# Refining a minibinder against a bacterial thioredoxin-like fold protein

The target is a bacterial thioredoxin-like fold domain-containing protein, or one domain of it: MDAVAYIDAEVIGFVNDTLVPLRLAAADPLLGPRYRIKWTPTLLILDAEGVEQYRTLGFYPPQELIPSLLLGIGKARFNQPDRPAACDCFSSIIDRYPASPQAPEALYLNGVSRYIETHDVANLVAIYDRLAAGYPDSPWLTRADPYRLLKK

The starting design is a 92-residue minibinder: SRLEELNIYGGRFDPETGTFTIDLSAILSPELREELLEDLRNEGYKGMEFSLDANGNLVIDLDPDADEEELMKALALIQAHVAYYEEFKQAQ

Folding the sequences together gives this model.
Amino acid sequence: MDAVAYIDAEVIGFVNDTLVPLRLAAADPLLGPRYRIKWTPTLLILDAEGVEQYRTLGFYPPQELIPSLLLGIGKARFNQPDRPAACDCFSSIIDRYPASPQAPEALYLNGVSRYIETHDVANLVAIYDRLAAGYPDSPWLTRADPYRLLKK
Amino acid sequence: SRLEELNIYGGRFDPETGTFTIDLSAILSPELREELLEDLRNEGYKGMEFSLDANGNLVIDLDPDADEEELMKALALIQAHVAYYEEFKQAQ
Repeated sequence: MDAVAYIDAEVIGFVNDTLVPLRLAAADPLLGPRYRIKWTPTLLILDAEGVEQYRTLGFYPPQELIPSLLLGIGKARFNQPDRPAACDCFSSIIDRYPASPQAPEALYLNGVSRYIETHDVANLVAIYDRLAAGYPDSPWLTRADPYRLLKK
Repeated sequence: SRLEELNIYGGRFDPETGTFTIDLSAILSPELREELLEDLRNEGYKGMEFSLDANGNLVIDLDPDADEEELMKALALIQAHVAYYEEFKQAQ
């Protein structure tokens, strides 16, 4: 991916505020094989030790790149663990990028995480209700369908 | 249909005892299995009793007249705990 893909001011601001950005040539002889790069462009999110936490393949429009990064960062923070920070990432996708392909998944993961933290089944019902209202064609709604039965 | 739902989770039904077992040993840690058990018991699904055996199986003791809808609610809770593991914990 070249510098043109990062010209969008919102993308540049997000990357500079959230990540330490690295750009590699697709043919890099050391890091390409280390991370098993098969496709270009490939975006990786790494922790401080260089361990891969998330990857996405292919071309993204600039407005889809930020929610993709947020999903990857959210999953990485969950696994550190820093679950409140993970939920902040998922909530940001839901609130600021509701039309993104990542938004239904973020809604599902946020709700499951809240259920596990609180043991309140209302969080599972809310996944179903919100997906049914906002994302009726999403496979994440299909996955959440059993949660509709937990209403009191 | 109830047996199909339980079979999706890899469970085994014993018609002589009326019990269904789900092997969670490869899916949830001992701590997470106890959390699932507590959540299932706290919800109080009718016609069912829940326990863990020594091998890490979740054991569901079904009354002969247990309502299918109640079983599907219990399966939804089990799905939530498994989804937590599959979507968040697999890197651990």

The site is mostly helical. Target Y115, L124 and Y147 form its hydrophobic middle, flanked by F78, F90 and L109 on one side and P146, L149 and L150 on the other. Target R83, Y108, H119 and R143 offer polar partners. The binder lays helix 3 across this surface, supported by helix 2.

All structures and binding outcomes here are computed predictions, not measurements. Each trial edits the best binder so far, called the reference.

## Trial 1: M72Q/A83G

Binder M72 grazes target L149, while A83 brushes target Y108, R143 and Y147. Predicted binding is essentially unchanged, and the reference stays. Q72 keeps its light touch and G83 has no lasting contact, suggesting that neither original side chain contributes much.

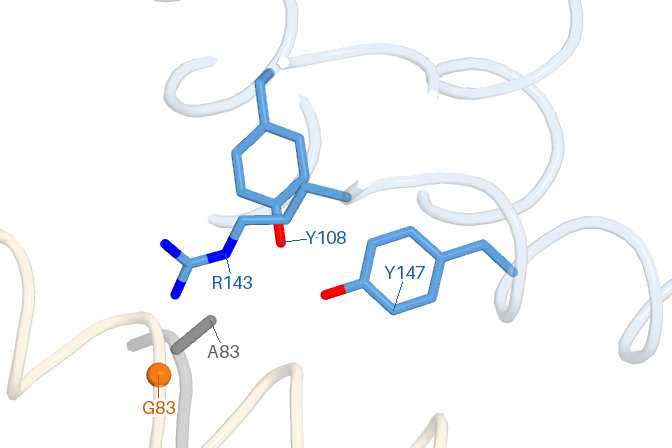
A83G, with the old side chain in gray, the new residue in orange, and target Y108, R143 and Y147 in blue. Throughout, dashed lines are the polar contacts of just the one model drawn; a bond that most other predictions lack is treated as absent in the text.

## Trial 2: A83D/E86D

Both A83 and E86 sit on helix 3, just within reach of target R143. The variant comes out level in the prediction and is not kept. D83 gains a hydrogen bond to target Y108 and a salt bridge to target R143, while D86 loses touch. These added bonds leave the tie unexplained.

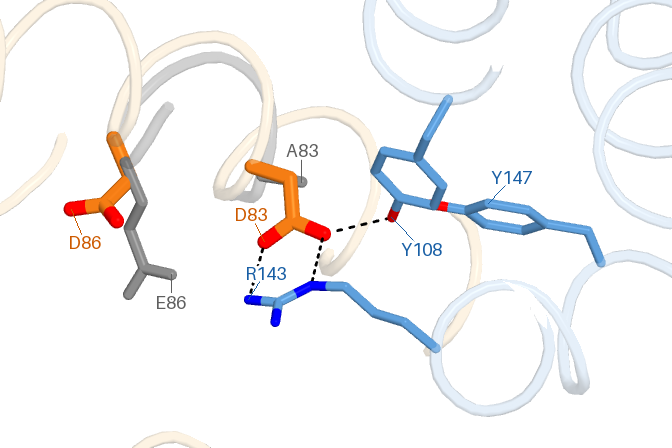
A83D/E86D beside target Y108, R143 and Y147.

## Trial 3: A83R/Q92Y

Binder A83 lies near target R143, and the terminal Q92 grazes target N79. The result is a large predicted loss. Y92 finds no stable partner, and the new arginine sits close to target R143, making charge repulsion a plausible cause.

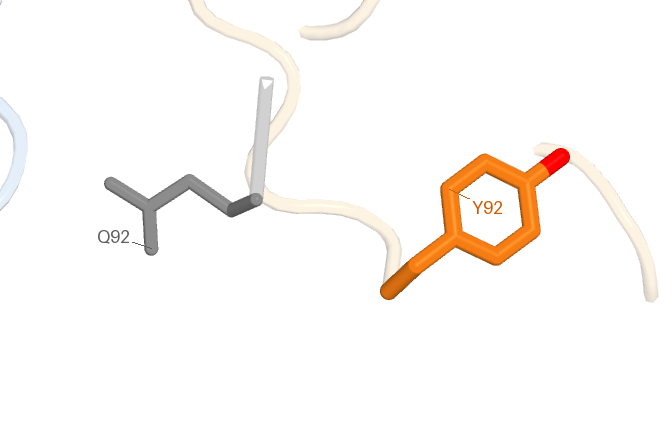
Q92Y, with the old binder laid onto the new pose and no target residue near enough to draw.

## Trial 4: A80V/Y84N

On helix 3, A80 nestles against target Y115, L124 and Y147. Y84 contacts target F78 and I116 and hydrogen-bonds to target R83. Predicted binding is far weaker, and the binder cannot be placed reliably. Valine may crowd a tight space, or asparagine may fail to replace the ring's packing.

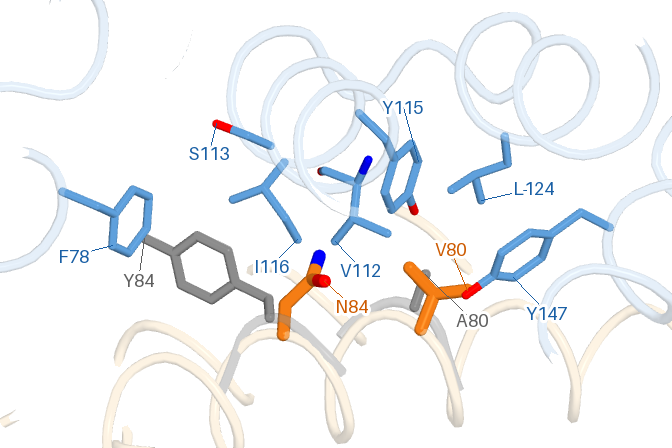
A80V/Y84N laid onto the reference pose, near target F78, Y115, I116, L124 and Y147.

## Trial 5: A80G/A83N/F88W

A80 occupies the middle of the site, with A83 lightly engaged nearby. F88, just past helix 3, rests against target F78, F90 and L109. This variant falls far behind in the prediction.

N83 hydrogen-bonds to target Y108 and Y147, but G80 hardly reaches the surface and W88 loses target F90 and L109. Lost hydrophobic packing probably outweighs the polar additions.

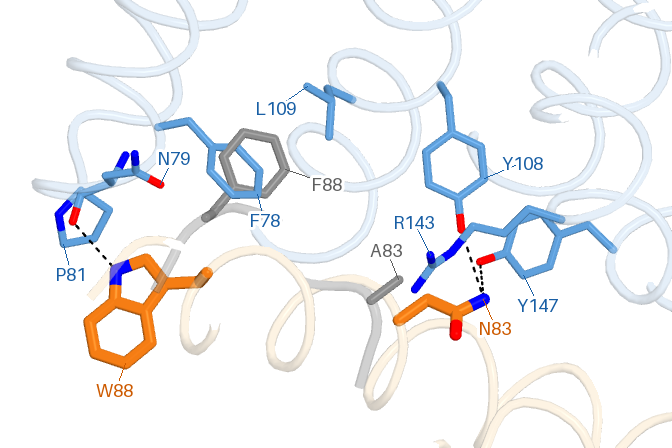
A83N/F88W with target F78, N79, Y108, L109 and Y147.

## Trial 6: E38Q/H81Y

E38, on helix 2, has no persistent target contact. H81, on helix 3, lies against target Y115 and I116 and hydrogen-bonds to the former. The pair is predicted to strengthen binding, and both edits enter the reference.

Y81 keeps the packing without the hydrogen bond, and binder L77 now reaches target V121. Since Q38 remains uninvolved, a larger ring covering this hydrophobic patch is the likelier explanation, though neither edit is tested alone.

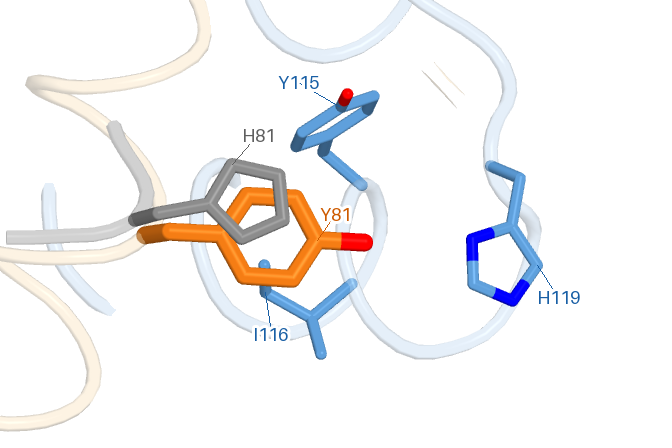
H81Y beside target Y115, I116 and H119.

## Trial 7: L32H/E35R/A76L

On helix 2, L32 has no regular target partner and E35 leans on target H119. On helix 3, A76 meets target P146 and L150. The edits are predicted to weaken binding greatly.

R35 hydrogen-bonds to target H119 and L76 adds target L149, but binder Q79 loses its hydrogen bond to the backbone of target R143. The bulkier leucine may nudge helix 3 out of place.

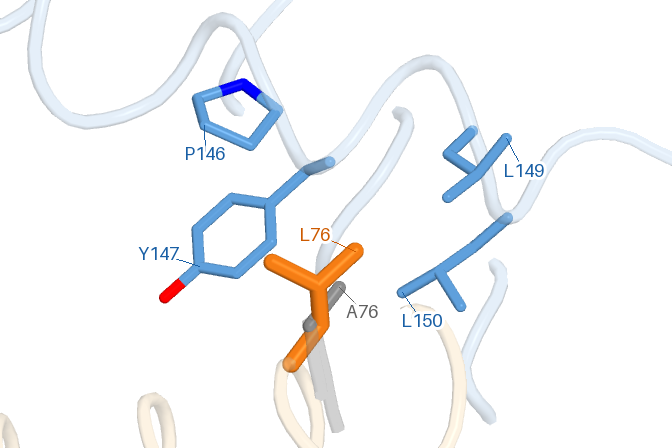
A76L among target P146, Y147, L149 and L150.

## Trial 8: G10N/F88M

Of these two loop residues, G10 makes no lasting target contact, while F88 in this reference rests only on target F78. Predicted binding holds steady, and neither edit is kept. M88 reaches target F78, F90 and L109, so a flexible hydrophobic chain seems an adequate substitute here.

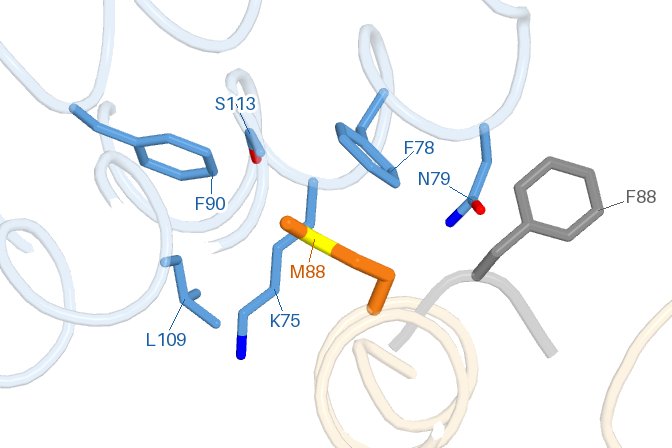
F88M with target F78, N79, F90 and L109.

## Trial 9: A76F/L77I/Y84Q

A76 touches target P146 and L150, L77 touches target Y115, V121 and L150, and Y84 engages target F78, R83 and I116. A large predicted loss follows.

The binder shifts: I77 retains only target Y115, and Q84 meets target K75, F78 and L109. Adding bulk at one point on helix 3 while removing a ring at another may disturb its seating.

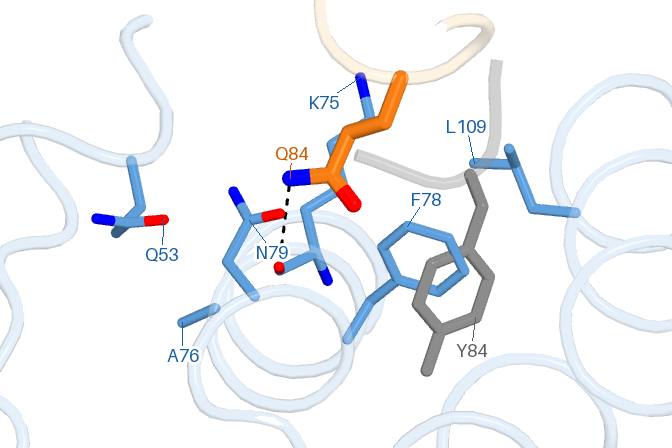
Y84Q near target K75, F78 and L109, with the old binder laid onto the new pose.

## Trial 10: D39S/M72I/E87G

D39, on helix 2, hydrogen-bonds to target Y115 and H119. M72 skims target L149, and E87 contacts target L109 near the like-charged target E105. Predicted binding is much weaker.

Although I72 settles against target L149, S39 bonds only to target H119 and G87 gives up target L109. Those losses could be responsible, as could glycine's tendency to destabilize helices.

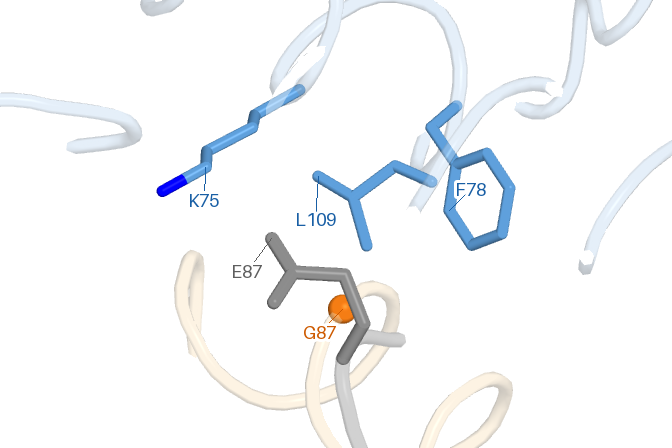
E87G near target K75, F78 and L109.

## Trial 11: A76I/Y81W/A83Q

A76 sits against target P146 and L150, Y81 against target Y115 and I116, and A83 against target Y108. The variant comes out behind in the prediction.

I76 touches more of the target, W81 hydrogen-bonds to target Y115, and Q83 meets target R143. However, binder K73 loses target L149, and L77 loses target V121 and L150. The larger side chains may prop their neighbors away from the surface.

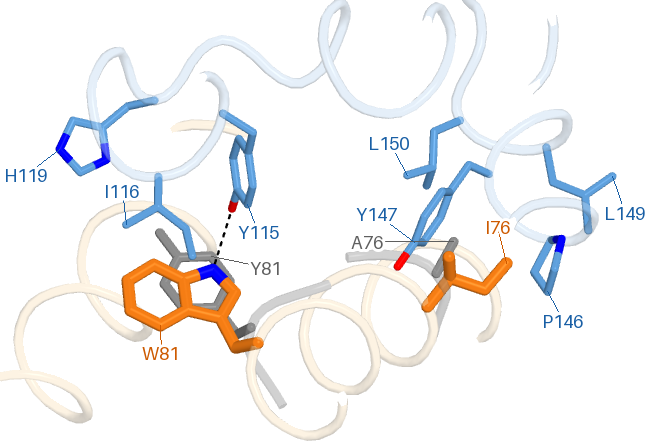
A76I/Y81W with target Y115, I116, P146, Y147, L149 and L150.

## Trial 12: Y81F/A83D/E87N

Y81 covers target Y115 and I116, A83 touches target Y108, and E87 lies on target L109, close to target E105. This combination comes out ahead in the prediction and becomes the reference.

F81 and N87 preserve the packing, while D83 hydrogen-bonds to target Y108 and forms a salt bridge with target R143. Neutral N87 also removes a negative charge near target E105. Because A83D brings no predicted gain in trial 2, the benefit may depend on its companions here.

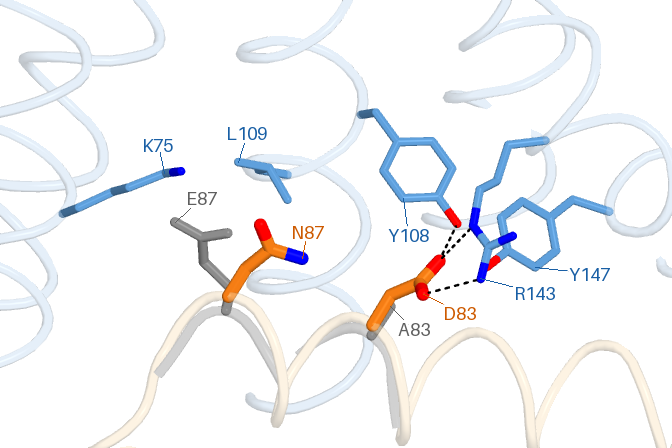
A83D/E87N beside target Y108, L109 and R143.

## Trial 13: A76I/Y85F/F88M

A76 now contacts target P146 and Y147, Y85 has no consistent partner, and F88 fits against target F78, F90, L109 and S113. The prediction puts this variant far behind.

I76 adds target L149 and L150, F85 reaches target F78 and I116, and M88 keeps most of the old contacts. Meanwhile, binder E69 and K73 lose target L149, again suggesting crowding at position 76.

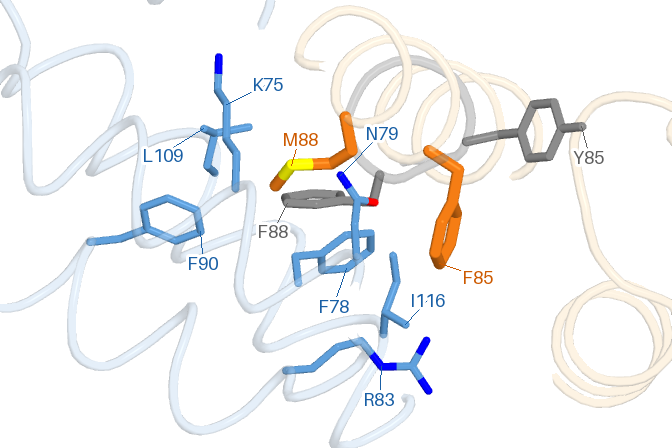
Y85F/F88M with target K75, F78, F90, L109 and I116.

## Trial 14: Y84F/F88M

Y84 lies across target F78, V112, S113 and I116 and hydrogen-bonds to target R83. F88 fills the neighboring hydrophobic patch. Predicted binding is weaker.

F84 keeps the packing but lacks the hydroxyl for that bond, and M88 loses target F90, L109 and S113. Either change could account for the decline.

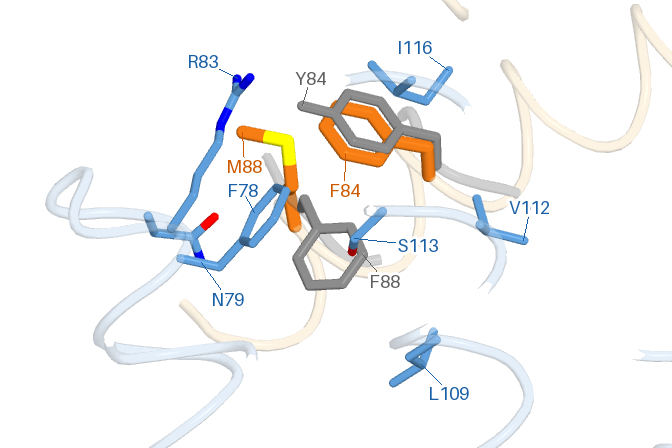
Y84F/F88M among target F78, R83, L109, V112, S113 and I116.

## Trial 15: Y84L/F88M

The same two binder rings, both touching target F78, are replaced. The predicted loss is large. M88 retains target F78, F90 and L109, but L84 loses target V112 and S113 as well as the bond to target R83. Only position 84 differs from trial 14, so an aromatic ring appears to cover this surface better than leucine.

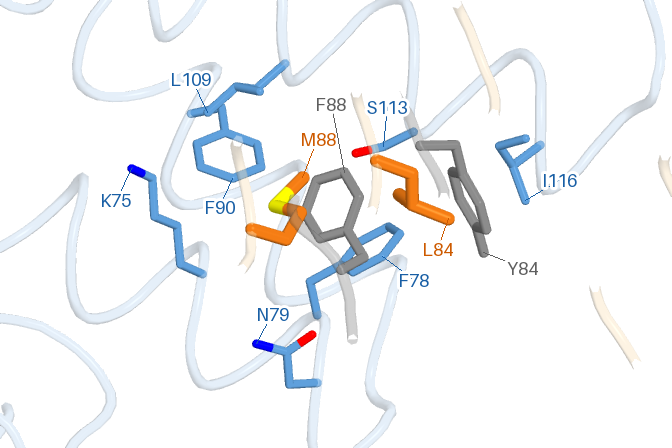
Y84L/F88M with target F78, F90, L109, S113 and I116.

## Trial 16: E35G/A80R

E35 rests against target H119, and A80 is tucked against target Y115, L124 and Y147. The edits are predicted to weaken binding sharply, leaving no trustworthy bound arrangement. Arginine is probably too large and too charged for this space, although glycine may also unsettle helix 2.

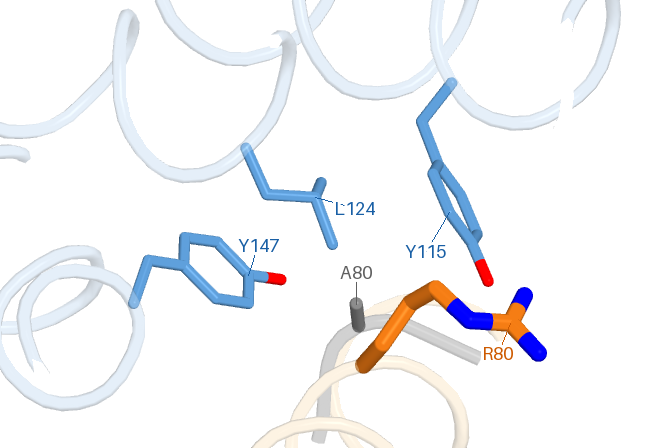
A80R laid onto the reference pose, beside target Y115, L124 and Y147.

## The final design

The best design comes from trial 12 and carries E38Q/H81F/A83D/E87N relative to the start. Its predicted binding is far stronger than the starting design's, and its interface is modelled with confidence.

Its sequence is: SRLEELNIYGGRFDPETGTFTIDLSAILSPELREELLQDLRNEGYKGMEFSLDANGNLVIDLDPDADEEELMKALALIQAFVDYYENFKQAQ

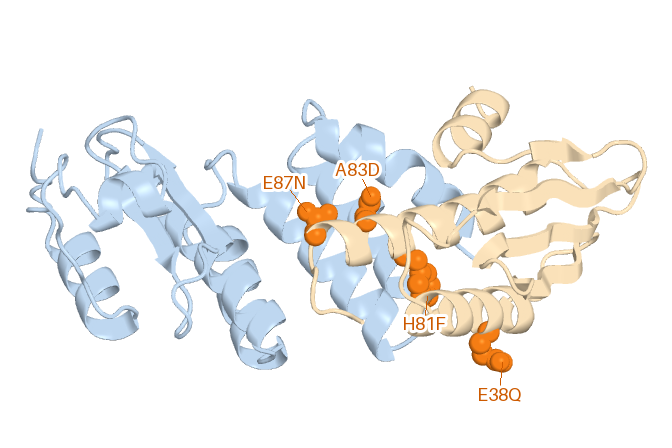
The final complex, with the target in pale blue, the binder in pale orange, and side chains that differ from the start as orange spheres.

## What this target wants

The predictions favor a helix 3 that lies close to the target, with alanine at binder positions 76 and 80. Around these, they favor L77 against target V121 and L150, phenylalanine or tyrosine at 81 over target Y115 and I116, and tyrosine at 84, which both packs and bonds to target R83. Phenylalanine at 88 suits the patch around target F78, while methionine holds level in only one setting.

The favored polar contacts join binder D39 to target Y115 and H119, Q79 to target Y108 and Y147, and D83 to target Y108 and R143. Neutral N87 accompanies them, keeping its hold on target L109.

The predictions argue against bulk at binder position 76, replacing A80 or Y84, a positive charge facing target R143, and glycine at contacting helix positions. Since every trial combines edits, these preferences remain inferences. Across the site, preserving the helix's close fit appears to matter more than adding contacts.